# Reshaping a nanobody against nitrile hydratase subunit beta

The starting design was a 114-residue nanobody, modelled with its three CDR loops against a largely helical face of nitrile hydratase subunit beta from Rhizobiaceae. The structures and binding effects described here all came from computation, and none is an experimental finding.

Target sequence: MNTANLQLEGLIMAVAAISDTLVAKGVVTHQEIAAALGQAERAVDRDNDHELSDSNRAATLFPIRVLLLANEAAQRGKTFTFSDYAELVGKLT

Starting nanobody, numbered sequentially along the chain: QVQLVETGGGLVQPGGSLRLSCTASGFDIEYYLMTWYRQAPGKQRELVAVISYGGSFKNYTDSVRGRFTISRDNTKNMVYLQMNSLKPEDTAVYYCNVLFGDSWGQGTQVTVSS

Folding the sequences together gives this model.
Amino acid sequence: MNTANLQLEGLIMAVAAISDTLVAKGVVTHQEIAAALGQAERAVDRDNDHELSDSNRAATLFPIRVLLLANEAAQRGKTFTFSDYAELVGKLT
Amino acid sequence: QVQLVETGGGLVQPGGSLRLSCTASGFDIEYYLMTWYRQAPGKQRELVAVISYGGSFKNYTDSVRGRFTISRDNTKNMVYLQMNSLKPEDTAVYYCNVLFGDSWGQGTQVTVSS
């Protein structure tokens, strides 16, 4: 894995950690986070009508889907590694 | 009291079809990734399909891809699994849940046999 991929992993997990902190302080709920990420996922999918390749589409959606999984796990009091989320997104995508 | 009630199972011949339904109560499914799992006798429960909040993303385990379709109706708080071209190896108890959920319903039995 090259340096850019490790930096992307770090950024994704930092966003998950910030999101969890905002929920813990009562700024937003897990449901509000899920709604925002779902809107982002749908927005990227609609852009696929502009003829992005399937692999480019999957790569664009990957961080959003990792964050969706992390938010759902956190709502249930669970935390997994980035590798766990990435494997799940890969098998389910 | 969160409840998930699976229905629509039955006995069917190979090549047949069934449509499973999952009725959720006590929470709104629109805020959750919803899943179907199955458990065959003597085996661990395995993930079969997942669907995102609005249905824009669906995925399946390799053994059912092309034959099963997950869908949801958030206004009715329901999730569905359309199962086509059923095979004996699809015989199992089928469960719906939220992704990473720890509470399971009773499931619905699907039996594929001649």

In CDR3, Phe100 nestled among the target's Leu69, Glu72, Ala73, Phe80 and Leu88, while Asp102 formed a salt bridge with target Lys78. CDR1 hydrogen-bonded to the target's Glu72 and Gln75. CDR2 stretched from target Ala34 and Leu68, under its Tyr53, to the target's C-terminal tail, where its Phe57 and Asn59 met Leu92 and Thr93. Each new design was built on the best so far, the working design, and compared with it.

## D102R

The D102R variant was predicted to bind less avidly than the starting design. Asp102 had paired with target Lys78, and with arginine there the nanobody had no reliable placement. Replacing an attraction with two neighbouring positive charges is the likely cause.

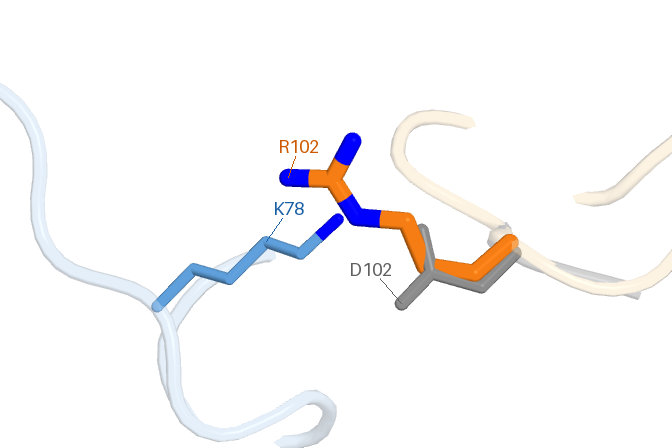
D102R laid onto the earlier pose near Lys78, with the old side chain gray, the new one orange and target residues blue. In every panel, a dashed line is a polar contact in that particular model; a bond that most other predictions lack is treated as absent in the text.

## F100I

F100I appeared to impair predicted binding. The phenyl ring had filled a mostly hydrophobic pocket involving the target's Leu69, Ala73, Phe80 and Leu88, and the variant could not be positioned with confidence. Isoleucine is hydrophobic too, but probably too short and branched to replace a flat ring.

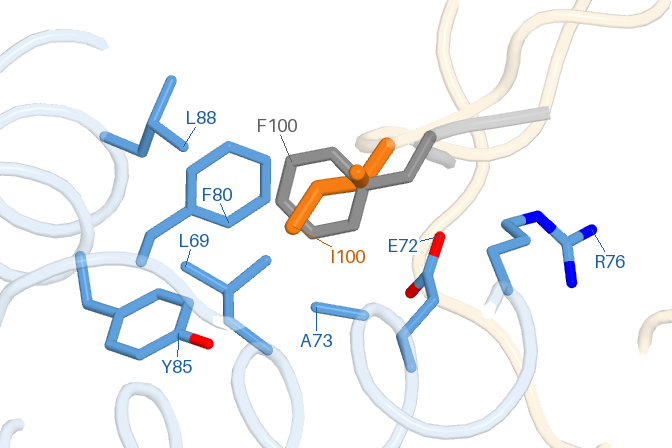
F100I among target residues including Leu69, Ala73, Phe80 and Leu88.

## Y32H+S52N

The sequence containing Y32H+S52N bound more tightly in the model and became the working design. Tyr32 had hydrogen-bonded to target Gln75, whereas His32 bonded to target Glu72. Ser52 had only grazed target Glu41, and the longer Asn52 reached it with a hydrogen bond. Donors facing these carboxylates plausibly outweighed Phe100's lost contact with target Leu69, though neither swap was tested alone.

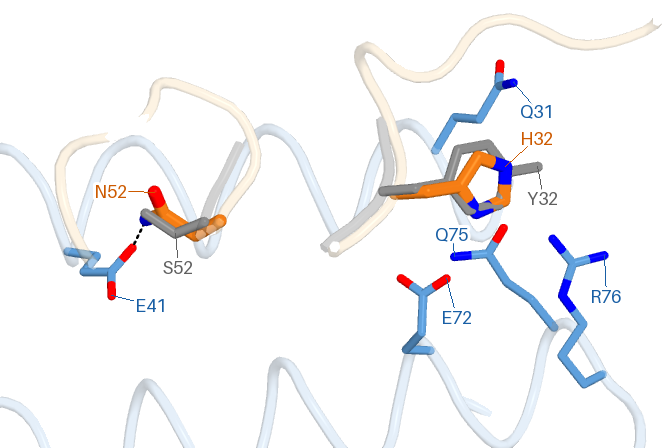
Y32H+S52N with the target's Glu41, Glu72 and Gln75.

## L99F+F100Y+D102I

With L99F+F100Y+D102I included, the binder was expected to fall far short of the working design, and its pose was uncertain. Leu99 had been making only light contact, but the other swaps put a hydroxyl on the pocket-filling ring and removed the charge facing target Lys78. Any of the three could have contributed.

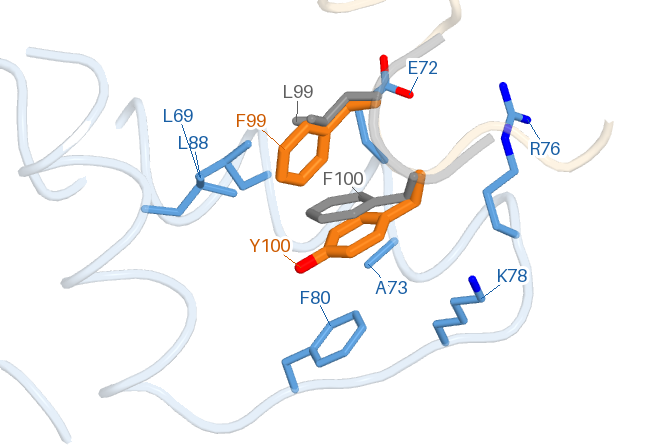
F100Y and L99F with target residues including Glu72, Arg76, Phe80 and Leu88.

## L33M+S56G+F57Q

The L33M+S56G+F57Q variant was predicted to bind about as well as the working design and was not kept. Met33 preserved the leucine's packing and backbone bond to target Glu72, while Gly56 gave up only glancing contacts. Gln57 traded the ring's packing on target Arg65, Leu92 and Thr93 for contact with Glu41 and a hydrogen bond to Asp45. The aromatic at 57 therefore looked replaceable.

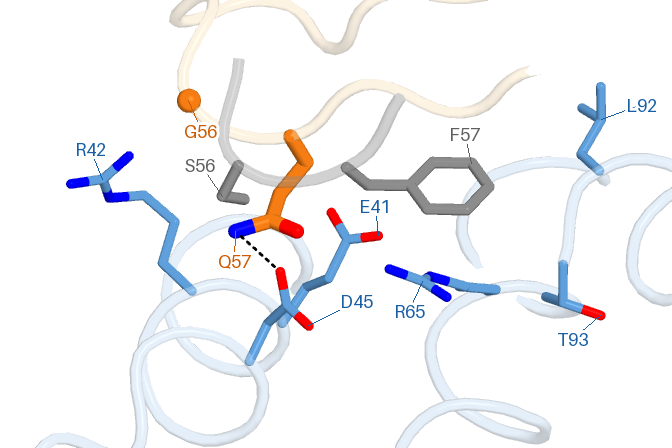
F57Q and S56G with the target's Glu41, Asp45, Arg65 and Leu92.

## H32N+Y53N

H32N+Y53N appeared to leave predicted binding unchanged, so the working design stayed. Asn32 kept the histidine's bond to target Glu72 and added one to Gln75, but Asn53 only brushed the target's Ala34 and Leu68, where tyrosine had packed. The gain and loss may have cancelled, or both may have been minor.

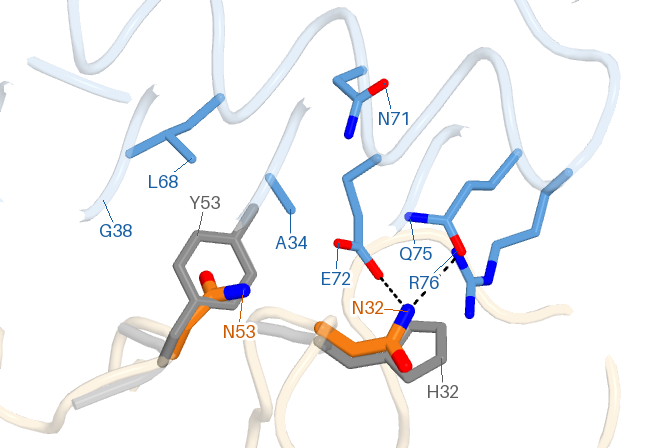
H32N+Y53N with the target's Ala34, Leu68, Glu72 and Gln75.

## F100R

The sequence containing F100R bound far more loosely in the model, with no dependable pose. Phe100 had lain against the target's Ala73, Phe80 and Leu88, its backbone bonded to Lys78. Arginine would bring a positive charge into that greasy pocket, close to target Arg76 and Lys78, which is probably costlier than a poor fit alone.

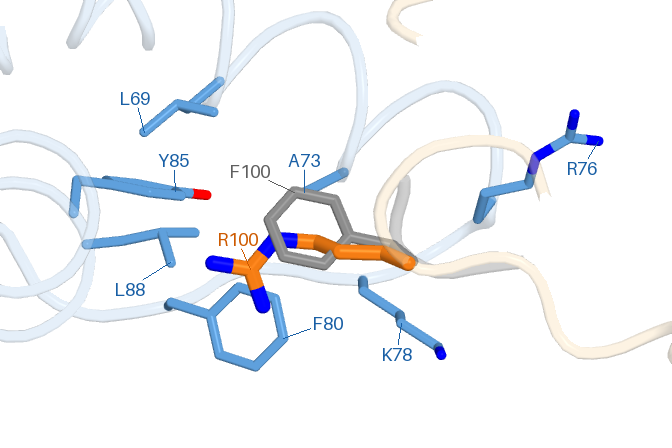
F100R laid onto the earlier pose, near the target's Arg76, Lys78, Phe80 and Leu88.

## N59H

With N59H included, the binder was expected to track the working design closely, and the swap was dropped. Asn59 had bonded to the backbone of target Leu92, and His59 reached the backbones of both Lys91 and Leu92. Meanwhile, framework Leu47 lost its contact with target Leu92. Either polar side chain seemed able to hold the tail.

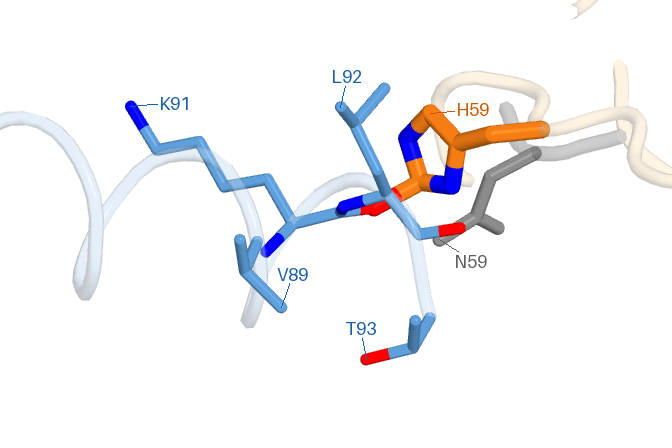
N59H beside the target's Lys91, Leu92 and Thr93.

## F57L+N59D+V98R

The F57L+N59D+V98R variant was predicted to bind far less avidly, and no clear binding mode emerged. Phe57 and Asn59 had held the target's tail, and Val98 had rested on target Arg76. Aspartate cannot donate a side-chain hydrogen bond to a backbone carbonyl, and Arg98 might repel that arginine. Both are plausible culprits, but the swaps were not separated.

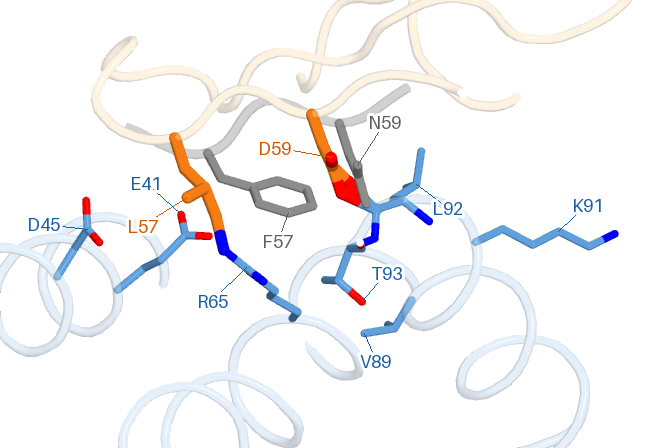
F57L and N59D with the target's Arg65, Lys91, Leu92 and Thr93.

## N52H

N52H appeared to have no real effect on predicted binding and was not carried forward. Histidine kept the asparagine's hydrogen bond to target Glu41, and binder Leu99 picked up contact with target Leu92. One modestly sized donor evidently stood in for another.

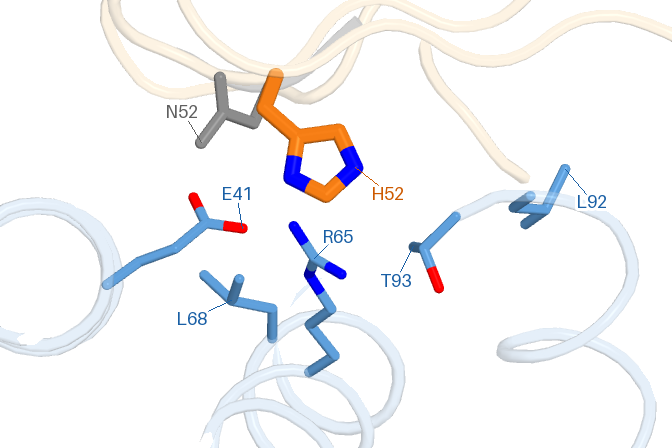
N52H with target residues including Glu41, Arg65 and Leu68.

## L33S+Y53L+F57G

The sequence containing L33S+Y53L+F57G bound more tightly in the model and became the working design. Ser33 kept the backbone bond to target Glu72 and replaced leucine's packing with a side-chain hydrogen bond. Leu53 still covered target Ala34 but no longer Leu68, and Gly57 gave up nearly all the ring's contacts.

Elsewhere, binder Ser56 gained a bond to target Asp45, His32 lost its bond to target Glu72, and Asn59 shifted from the backbone of target Leu92 to that of Lys91. Smaller side chains may have let polar groups settle against the acidic residues, though no single swap can take the credit.

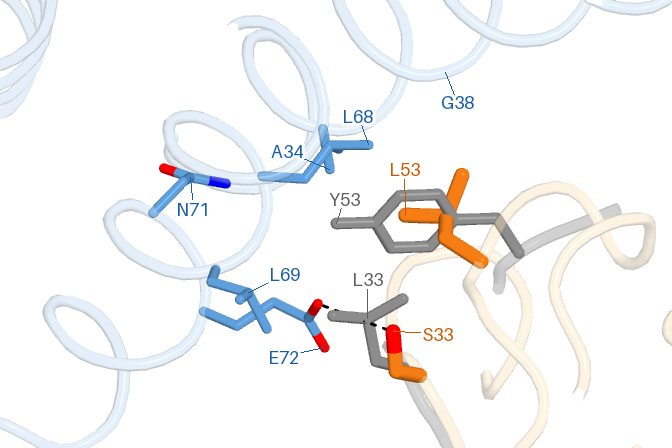
Y53L and L33S with the target's Ala34, Leu68 and Glu72.

## N52F+L99A

With N52F+L99A included, the binder was expected to match the working design, which was retained. Phe52 exchanged the hydrogen bond to target Glu41 for packing on Arg65, Leu69 and Val89, while Ala99 lost the leucine's contact with target Leu92. The new packing may have compensated, perhaps with the smaller alanine making room.

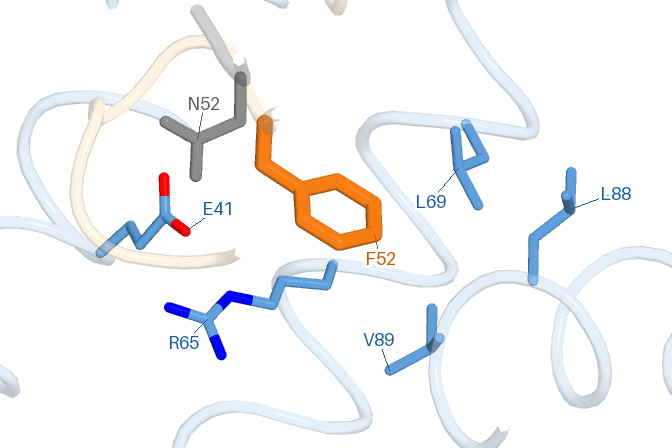
N52F with the target's Glu41, Arg65, Leu69 and Val89.

## Y31R

The Y31R variant was predicted to bind less avidly than the working design. The binder's tyrosine had lain against target Gln31, which arginine merely skimmed. CDR2 also lost its bonds to target Glu41 and Asp45 and its packing on Ala34, suggesting that the ring helped seat the neighbouring loop.

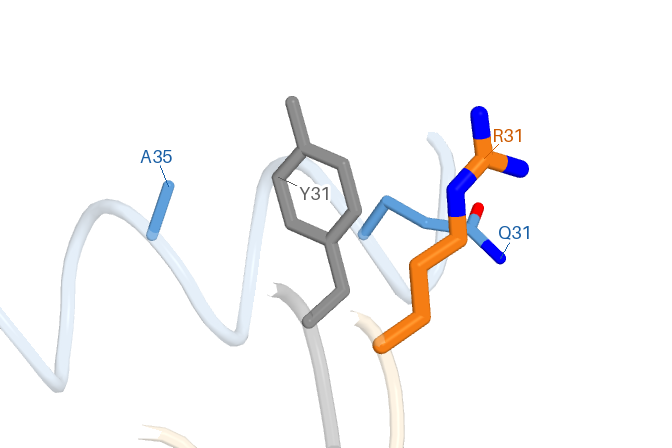
Y31R beside the target's Gln31 and Ala35.

## G101N

G101N appeared to improve predicted binding greatly and was carried into the working design. Gly101 had made no lasting contact, whereas Asn101 packed against target Arg76. Binder Lys58 gained a backbone-to-backbone bond with target Thr93, although Val50 and Asn59 let go of target Leu92. The new contacts seem modest for so large a gain; replacing glycine may also have steadied CDR3 beside Phe100.

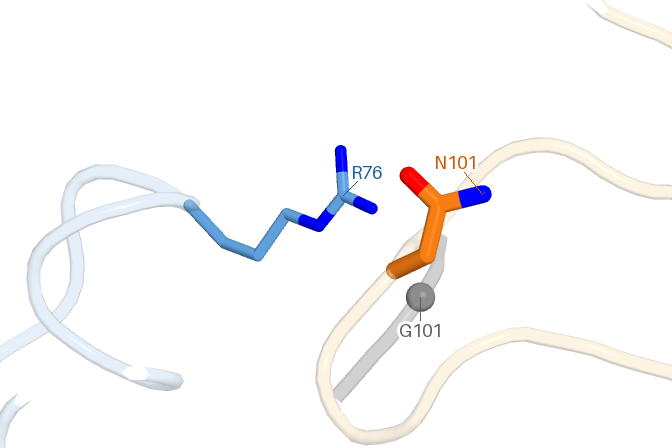
G101N beside the target's Arg76.

## N52F+G54L

The sequence containing N52F+G54L bound far more loosely in the model. Phe52 packed on target Leu69 and Leu92 but gave up the bond to Glu41, and Leu54, like the glycine, made only passing contact. Binder Ser56 lost its bonds to target Asp45 and Arg65. Phe52 had been tolerated alongside Ala99, so the penalty could reflect Leu54 or the changed surroundings.

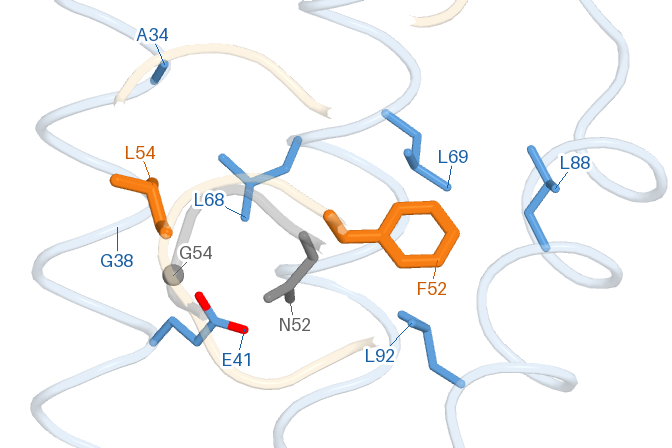
N52F+G54L with the target's Ala34, Glu41, Leu69 and Leu92.

## H32N+N52Y

With H32N+N52Y included, the binder was expected to underperform the working design by a wide margin. Asn32 bonded to target Arg76, which histidine had only brushed. Tyr52 left target Glu41, bonded to the Arg65 backbone and packed broadly toward the tail. These gains apparently did not repay the lost bonds from binder Ser56 to target Asp45 and Arg65, and from Lys58 to target Thr93.

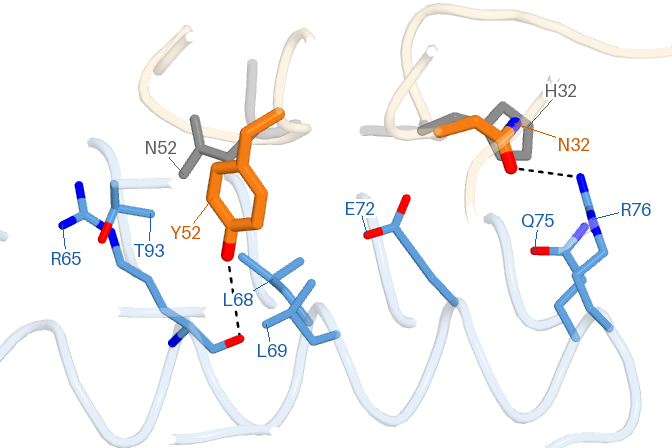
H32N+N52Y with the target's Arg65, Leu69, Arg76 and Thr93.

## N52Y

The N52Y variant was predicted to bind far less avidly than the working design, so this swap was enough by itself for a large loss. Tyr52 packed on target Leu69 and Leu92 in place of bonding to Glu41. Binder Ser56 again lost target Asp45, and Tyr31 came away from target Gln31 and Ala35. In this setting, the ring seemed to pry the binder off that helix.

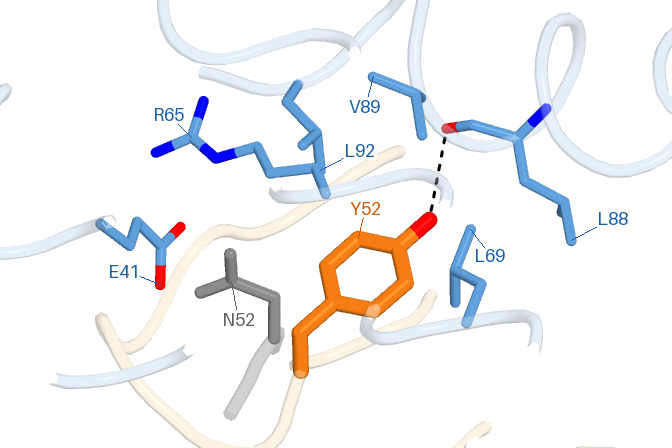
N52Y with the target's Glu41, Leu69 and Leu92.

## L53R+G57R

L53R+G57R appeared to impair predicted binding severely. Arg53, like the leucine by this stage, made only faint contact. Arg57 reached much further than glycine, bonding to the backbones of target Val89 and Leu92, but it brought its charge close to target Arg65. Repulsion and added bulk may explain why binder Asn52 and Ser56 lost their bonds to target Glu41 and Asp45.

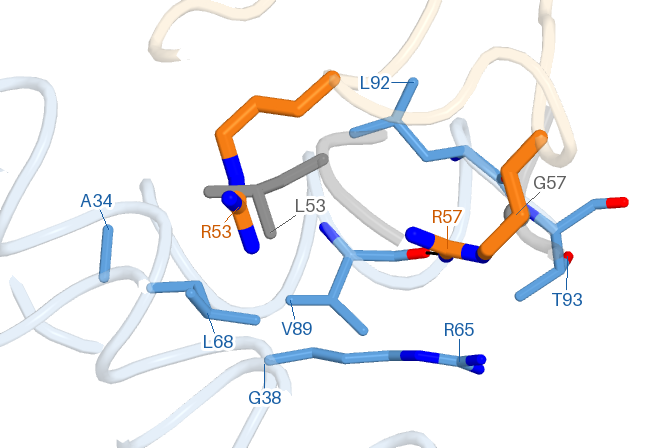
L53R+G57R with the target's Ala34, Arg65, Val89 and Leu92.

## S56F+K58N

The sequence containing S56F+K58N bound far more loosely in the model. Phe56 replaced the serine's bonds to target Asp45 and Arg65 with packing on Arg65, Leu68, Leu69 and Thr93. Asn58 lost the lysine's backbone bond to target Thr93, and binder Asn52 lost target Glu41. Once more, extra packing came at the expense of CDR2's polar contacts, though the two swaps' shares are unknown.

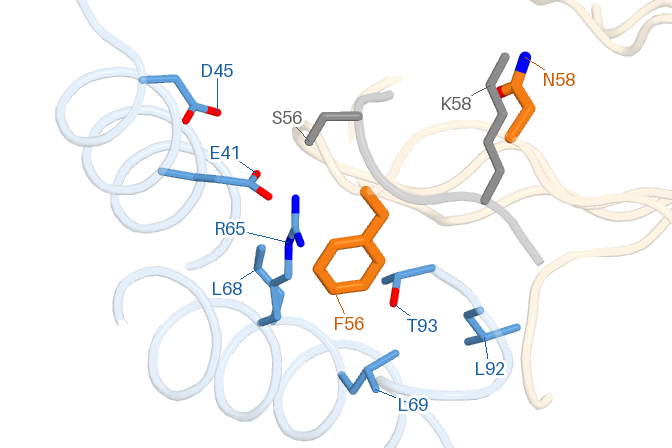
S56F+K58N with the target's Glu41, Asp45, Arg65 and Thr93.

## What this target wants from a binder

The best design overall combined Y32H+S52N, L33S+Y53L+F57G and G101N. It had a confidently modelled interface and was predicted to bind far better than the start.

Final sequence: QVQLVETGGGLVQPGGSLRLSCTASGFDIEYHSMTWYRQAPGKQRELVAVINLGGSGKNYTDSVRGRFTISRDNTKNMVYLQMNSLKPEDTAVYYCNVLFNDSWGQGTQVTVSS

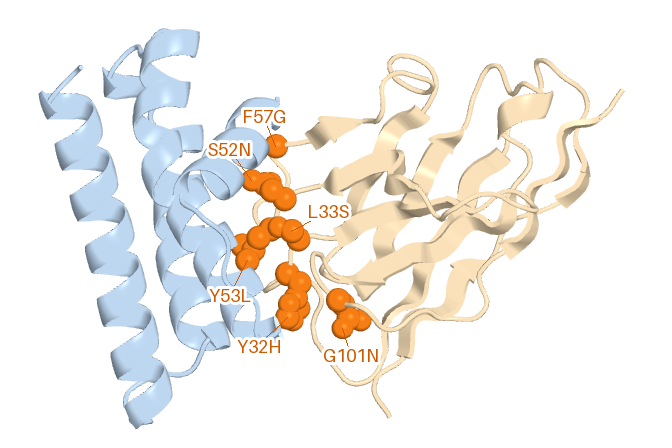
The final complex, with the target pale blue, the binder pale orange and the side chains that differ from the start as orange spheres.

The predictions favor an anchor in CDR3: phenylalanine at 100 for the pocket by target Ala73, Phe80 and Leu88, asparagine at 101 against target Arg76, and an acid at 102 opposite target Lys78. In CDR1 they favor tyrosine at 31 over target Gln31 and Ala35, and the best design used serine at 33 to bond to target Glu72.

In CDR2 they favor compact polar side chains: asparagine or histidine at 52 for target Glu41, and serine at 56 for target Asp45 and Arg65, with glycine beside it at 57. The target's tail was held by the binder's backbone at 58 and by position 59, where asparagine and histidine fared alike.

The models argue against arginine at 31, 100 or 102, and more tentatively at 53, 57 or 98, where it was tried only in combination. They also disfavor isoleucine at 100 and, once CDR2's hydrogen bonds are established, bulky residues at 52, 54 or 56, with the clearest evidence for tyrosine at 52. In the later designs, extra packing did not make up for losing the polar contacts around target Glu41 and Asp45.